The target was the bacterial NIF system FeS cluster assembly NifU C-terminal domain-containing protein.

Target sequence: MTPEIAEQLKTSLTELVAQDGGAIELVQFTNDSIEFDLLLGDEGCADCVMPKQFLERIIFEKAQSICKDLKSVTLNDPR

Starting binder sequence: SRRVRRLGKRLARTYVRLAGVPESYVIITDGDVEPRPEALEGLSEEEREKVRRVARMARRIARGAVDFLLREEAKAANQ

All structures and changes in binding described here are computational predictions, not experimental observations.

## Candidate 1

The edit p.Glu72Phe, in binder helix 3, was computed to be unfavorable relative to the starting design. Glu72 had rested against target Lys62 and formed a salt bridge with it, despite lying near the like-charged target Glu15. Phenylalanine cannot form that ion pair, which may have mattered in this sequence, but the variant had no reliable pose to inspect. The starting design remained the current lead.

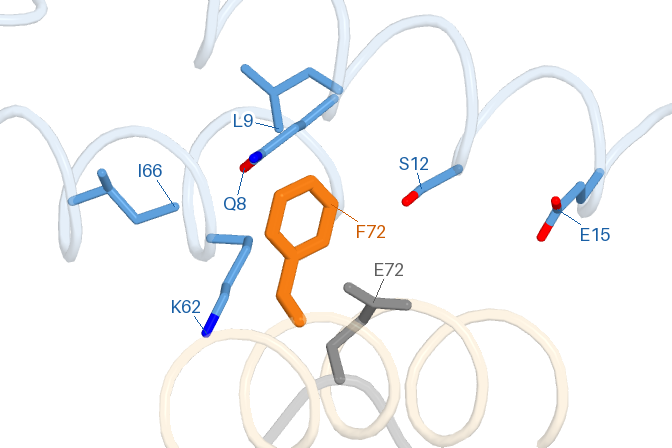
The p.Glu72Phe site, with the old side chain in gray, the new one in orange, and target residues including Ser12, Glu15 and Lys62 in blue. Only one of the repeated predictions is pictured each time, with dashes for its possible hydrogen bonds; a bond that most other predictions lack is treated as absent in the text.

## Candidate 2

The calculation strongly disfavored p.Arg60Trp/p.Phe68His, both in helix 3. Binder Arg60 had formed a salt bridge with target Asp20 and a hydrogen bond to the backbone of target Cys48, while binder Phe68 lay against target Ser12, Leu16, Ile58 and Ile59. The variant could not be placed with confidence. Either losing the charge or putting a polar ring on a largely hydrophobic patch could have been responsible.

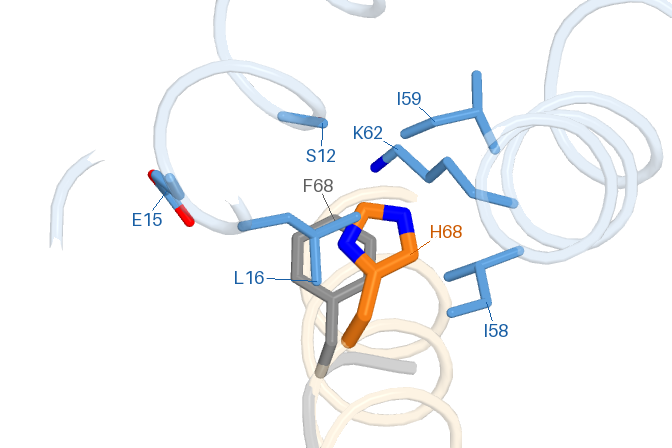
The p.Phe68His edit near target Leu16, Ile58 and Ile59, with the variant superimposed on the earlier design's pose.

## Candidate 3

The loop edit p.Pro22Asn was computed to be neutral and was not kept. Neither proline nor asparagine made a persistent contact with the target. Elsewhere, binder Met57 gained contact with target Cys48, and binder Arg60 lost its hydrogen bond to that residue's backbone.

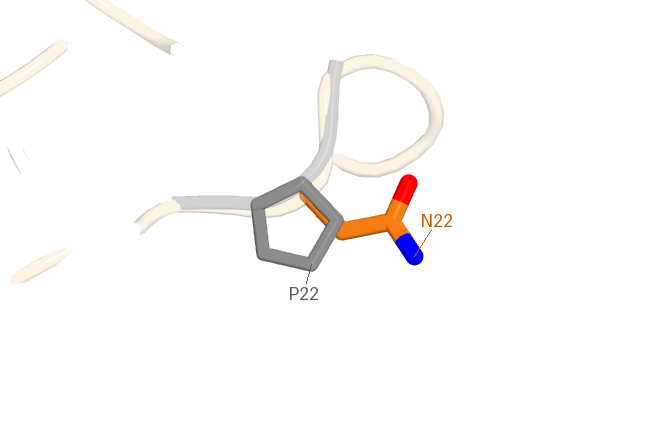
The p.Pro22Asn site, with the old binder superimposed on the new pose and no target residue near enough to draw.

## Candidate 4

In helix 3, p.Leu69Phe was favored by the calculation. Phenylalanine met the same target residues as leucine had: Ile58, Glu61 and Lys62. In binder helix 1, Leu11 gained contact with target Ile58 and Leu18 with target Phe54. The larger ring may have filled the space more fully and adjusted how both helices sat on the target. This candidate became the current lead.

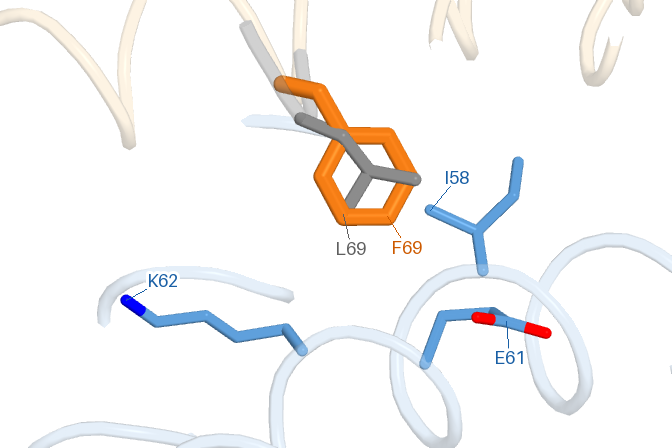
The p.Leu69Phe edit beside target Ile58, Glu61 and Lys62.

## Candidate 5

The edit p.Lys75Ile was computed to be strongly unfavorable. Lys75, near the end of binder helix 3, had formed a salt bridge with target Glu15. No dependable pose emerged for the variant, but a short, nonpolar side chain cannot complement a carboxylate, suggesting that the ion pair helped anchor this end of the helix.

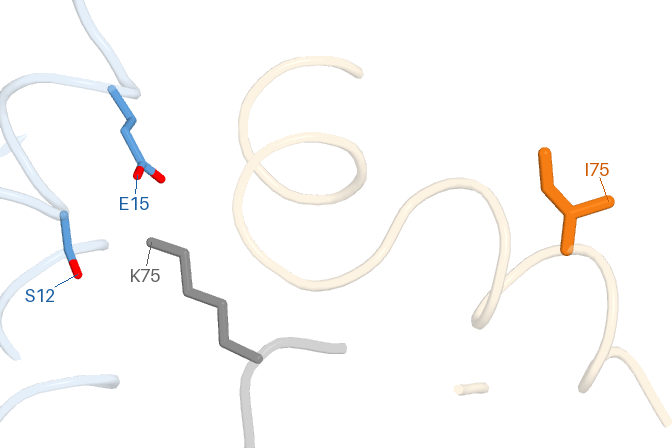
The p.Lys75Ile edit near target Ser12 and Glu15, with the variant overlaid on the earlier design's pose.

## Candidate 6

The calculation neither favored nor disfavored p.Thr14Met in helix 1. Both side chains lay against target Phe54, and the only added contact was between binder Met57 and target Cys48. A longer nonpolar side chain apparently offered little here, and the current lead kept threonine.

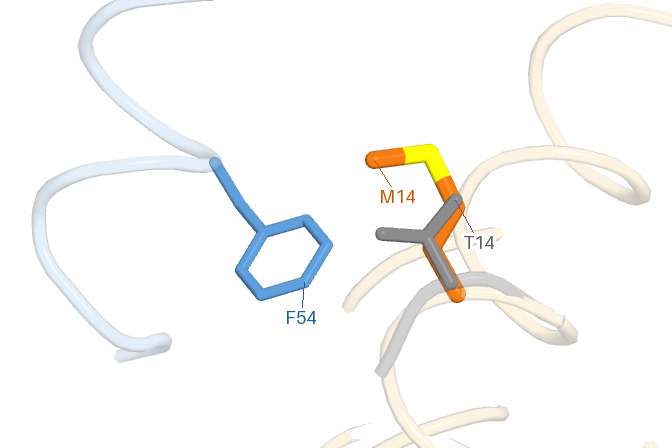
The p.Thr14Met edit next to target Phe54.

## Candidate 7

Also in helix 1, p.Leu11Trp was strongly disfavored by the calculation. Leu11 had fitted among target Phe54, Arg57 and Ile58. The much larger indole may have been too bulky for that space, although the variant's placement was too uncertain to establish a clash.

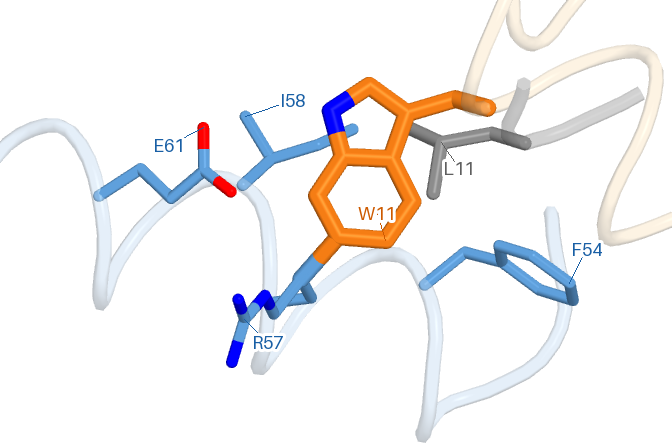
The p.Leu11Trp edit among target Phe54, Arg57, Ile58 and Glu61.

## Candidate 8

The edit p.Phe69His was computed to be unfavorable. Histidine retained contact with target Glu61 and Lys62 but not Ile58. Binder Leu18 and Met57 parted from target Phe54 and Pro51, respectively, and binder Glu72 lost its salt bridge to target Lys62. The smaller, more polar ring probably supported the surrounding packing less well, and Phe69 was retained.

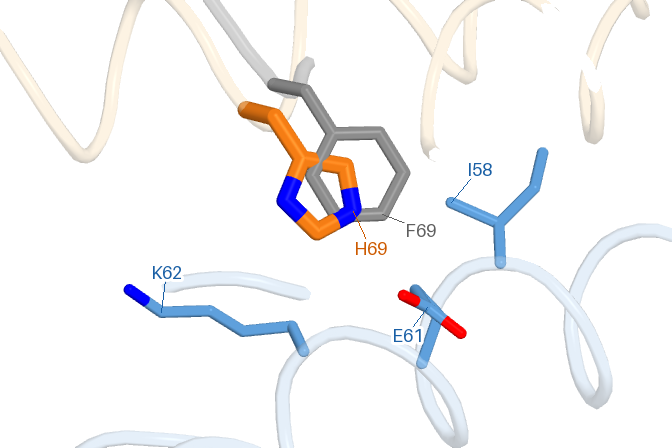
The p.Phe69His edit with target Ile58, Glu61 and Lys62.

## Candidate 9

Together, the helix 3 edits p.Gly64Lys/p.Glu72Phe were strongly disfavored by the calculation. Gly64 had only grazed target Leu16, whereas lysine hydrogen-bonded to that residue's backbone, paired with target Asp20 and touched target Met50. Phe72 stayed against target Lys62 but lacked the glutamate's salt bridge to it and hydrogen bond to target Ser12. Binder Lys75 also lost its ion pair with target Glu15, and binder Met57 left target Pro51. These losses may have outweighed the gains, though neither edit could be singled out.

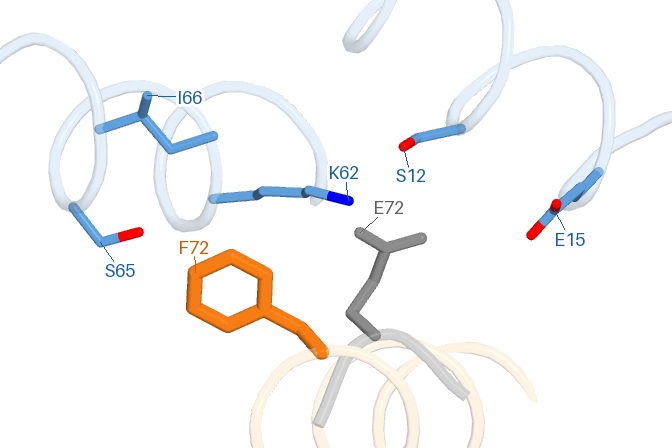
The p.Glu72Phe edit near target Ser12, Glu15, Lys62, Ser65 and Ile66.

## Candidate 10

The calculation strongly disfavored p.Glu72Leu. Leucine removed a negative charge near target Glu15, but could reproduce neither the hydrogen bond to target Ser12 nor the salt bridge to target Lys62. In this background it presumably offered too little in exchange, though there was no trustworthy pose to confirm this.

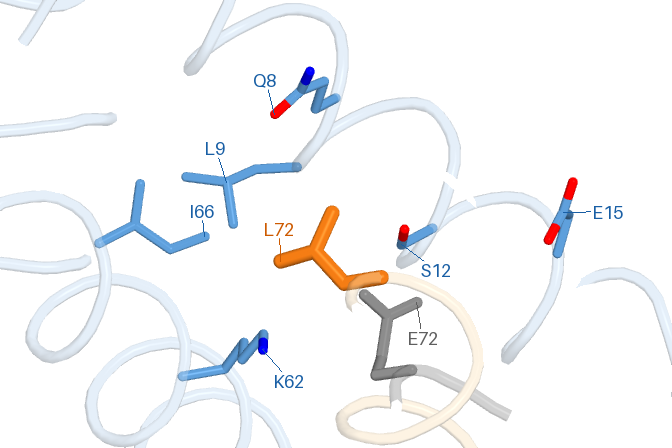
The p.Glu72Leu edit with target residues including Ser12, Glu15 and Lys62.

## Candidate 11

The pair p.Thr14Glu/p.Arg71Phe was computed to be strongly unfavorable. Glu14 preserved the contact with target Phe54 and added a salt bridge to target Arg57. In helix 3, Arg71 had brushed target Glu15 and Gln19, while Phe71 found no lasting partner. Binder Met57 and Phe69 lost contact with target Pro51 and Ile58, respectively, and the salt bridge from binder Glu72 to target Lys62 disappeared. The cost may have come from these wider losses, which could not be assigned to either edit alone.

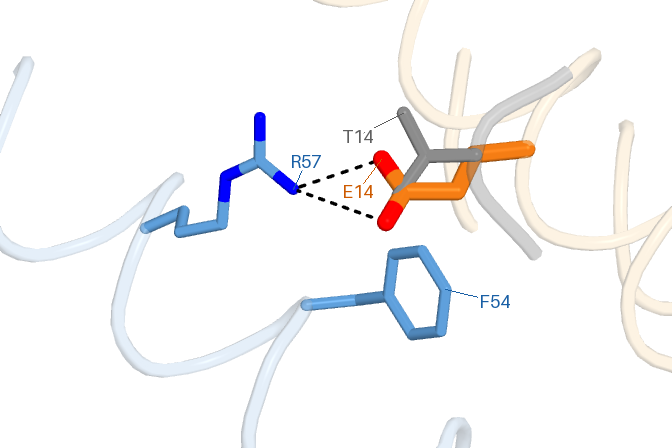
The p.Thr14Glu edit beside target Phe54 and Arg57.

## Candidate 12

The pair p.Thr14Glu/p.Asp67Glu was computed to be favorable. Glu14 again lay against target Phe54 and paired with target Arg57. In helix 3, Asp67 had made no consistent contact, while the longer glutamate just reached target Gln19. Binder Met57 also gained contact with target Cys48. The new salt bridge, this time without the losses of candidate 11, plausibly helped, but neither edit was tested alone. Both entered the current lead.

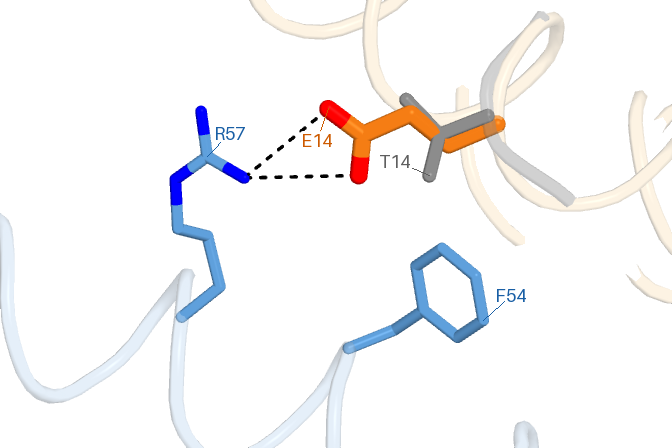
Target Phe54 and Arg57 around the p.Thr14Glu edit.

## Candidate 13

In helix 1, p.Arg10Ile was computed to make essentially no difference. Binder Arg10 had sat near the like-charged target Arg57, and isoleucine made no sustained contact. Any repulsion between the arginines was probably small, so removing it gained little. The edit was not carried forward.

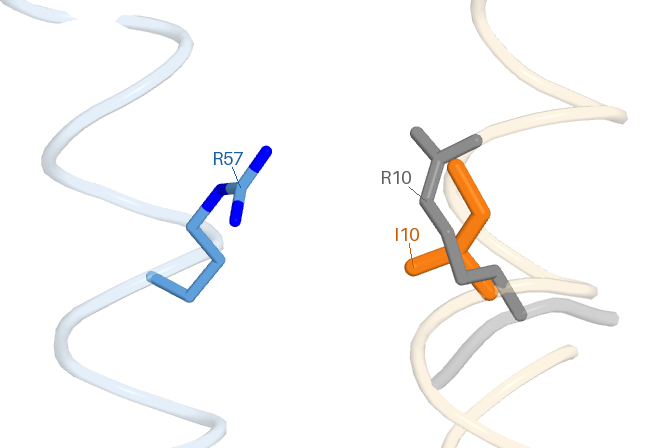
The p.Arg10Ile edit near target Arg57.

## Candidate 14

Applied to the current lead, p.Glu72Phe was favored by the calculation. The glutamate's polar links to target Ser12 and Lys62 were lost, along with its proximity to target Glu15. Phe72 instead settled among target Gln8, Leu9, Ser12, Lys62 and Ile66, with a backbone hydrogen bond to Gln8. Binder Leu7, Glu67 and Phe68 gained contact with target Glu61, Leu16 and Leu9, respectively, while binder Glu14 left target Phe54 and Arg57, and binder Phe69 left target Ile58.

Burying the ring probably repaid the lost polar contacts. The same edit had been disfavored alone in candidate 1 and as part of candidate 9, so its value appeared to depend on the rest of the binder. Phe72 was carried forward.

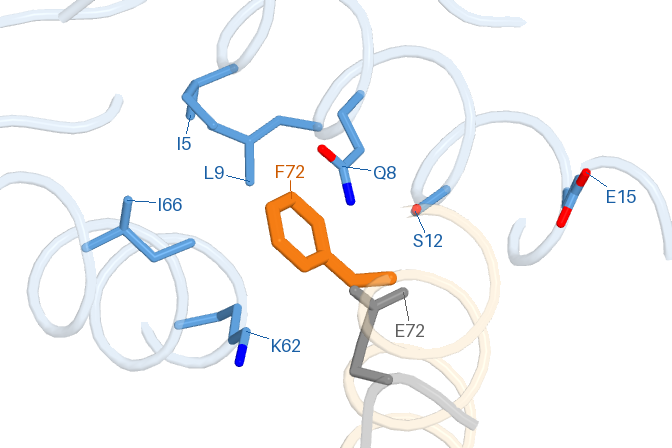
The p.Glu72Phe edit among target residues including Gln8, Leu9, Ser12, Lys62 and Ile66.

## Candidate 15

The calculation disfavored p.Glu67Arg. Glu67 had rested on target Leu16 and hydrogen-bonded to target Gln19, whereas arginine only skimmed both. Together with the earlier lack of contact by aspartate, this suggested that glutamate had a suitable reach and hydrogen-bond acceptor for the site.

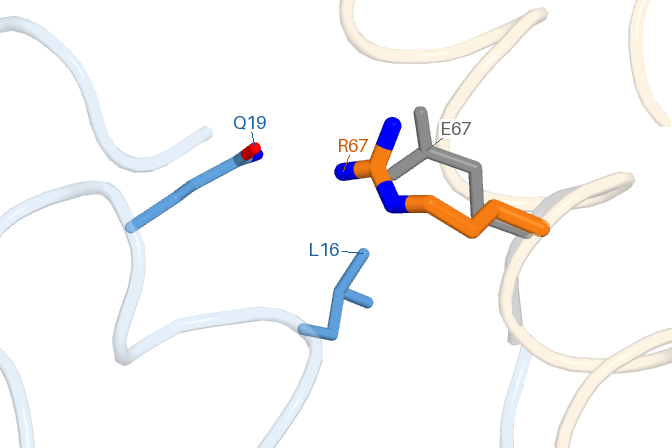
The p.Glu67Arg edit beside target Leu16 and Gln19.

## Candidate 16

The helix 3 edit p.Ile61Met was computed to be strongly unfavorable. Both side chains contacted target Met50 and Phe54. Binder Glu14 regained its salt bridge to target Arg57, and binder Glu67 lost contact with target Leu16. These changes did not explain so large an effect, though branched isoleucine may have fitted better than flexible methionine.

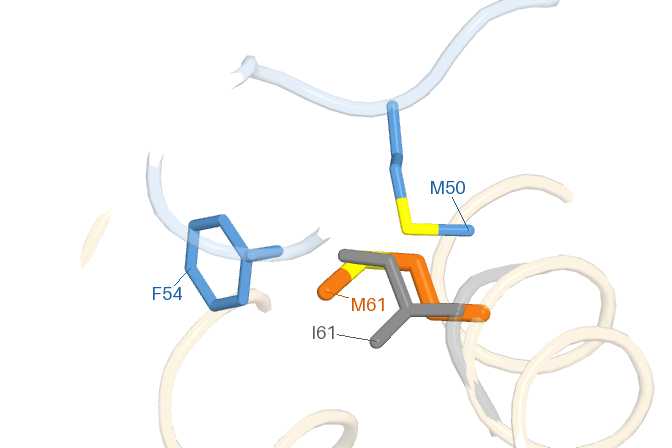
The p.Ile61Met edit against target Met50 and Phe54.

## Candidate 17

The combination p.Leu11Ile/p.Ile61Met was strongly disfavored by the calculation. Binder Leu11 and Ile61 had converged on target Phe54 from separate helices, and the variant yielded no reliable binding geometry. Because p.Ile61Met alone had already carried a large predicted penalty, the effect of the altered branching at position 11 remained unresolved.

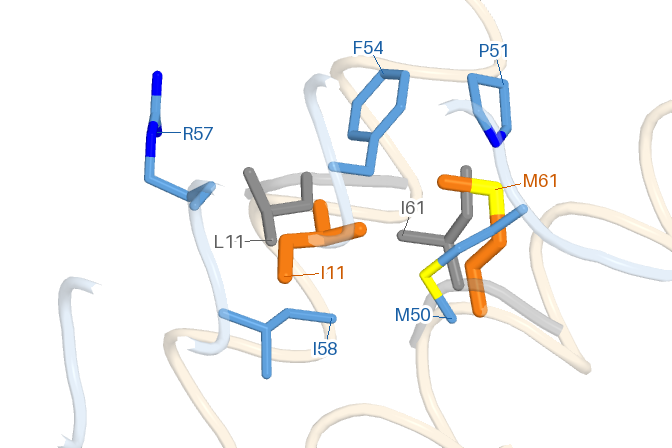
The p.Leu11Ile/p.Ile61Met edits with target Met50, Pro51, Phe54, Arg57 and Ile58.

## Candidate 18

The reversion p.Phe69Leu was computed to be strongly unfavorable. Leucine still touched target Glu61 and Lys62, but binder Glu67 lost its contacts with target Leu16 and Gln19, and binder Phe68 also left Leu16. Binder Arg3 gained a salt bridge to target Glu61, and binder Glu14 returned to target Phe54. As in candidates 4 and 8, phenylalanine seemed to matter through its influence on packing elsewhere.

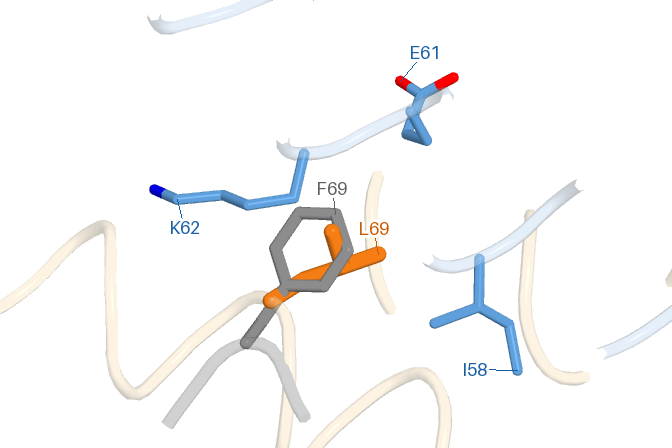
The p.Phe69Leu edit near target Ile58, Glu61 and Lys62.

## Candidate 19

The calculation favored p.Arg71Phe. Arg71 had by now formed a salt bridge with target Glu15, and phenylalanine exchanged it for packing across target Ser12, Glu15 and Leu16. Binder Arg60 left target Cys48 and hydrogen-bonded to the backbone of target Leu16. Binder Glu14 regained target Phe54, while binder Glu67 lost contact with target Leu16. Unlike in candidate 11, the ring found a surface to cover, perhaps because binder Glu67 and Phe72 had altered the seating of helix 3. This candidate became the current lead.

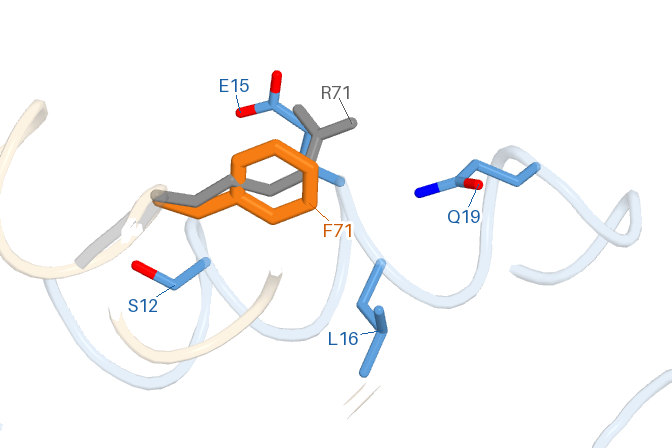
The p.Arg71Phe edit with target Ser12, Glu15, Leu16 and Gln19.

## Resulting design and target preferences

Candidate 19 was the best design overall. It carried p.Thr14Glu/p.Asp67Glu/p.Leu69Phe/p.Arg71Phe/p.Glu72Phe, was strongly favored over the start by the calculation, and had a confidently predicted interface.

Final binder sequence: SRRVRRLGKRLAREYVRLAGVPESYVIITDGDVEPRPEALEGLSEEEREKVRRVARMARRIARGAVEFFLFFEAKAANQ

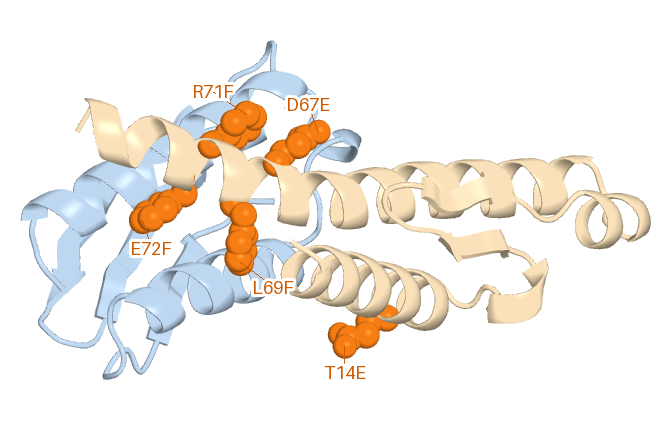
The whole final complex, with the target in pale blue, the binder in pale orange and side chains that differ from the start as orange spheres.

The predictions favored an aromatic cluster on binder helix 3. Phe68 covered a hydrophobic patch that included target Leu9, Leu13, Leu16, Ile58 and Ile59, and phenylalanine was preferred to leucine or histidine at binder position 69. Binder Phe71 and Phe72 extended the cluster, but were favored only in later backgrounds where their rings lay against several target residues. Around target Met50 and Phe54, binder Leu11 and Ile61 supplied aliphatic packing, supported by Tyr15, Leu18 and Met57.

The favored design bordered this core with complementary polar groups: binder Glu14 with target Arg57, binder Arg60 with target Asp20, binder Glu67 with target Gln19, and binder Lys75 with target Glu15. The edits at binder positions 10 and 22 made little predicted difference. The calculations argued against tryptophan at binder position 11, methionine at 61, arginine at 67 and isoleucine at 75, and against replacing Arg60 and Phe68 together with tryptophan and histidine.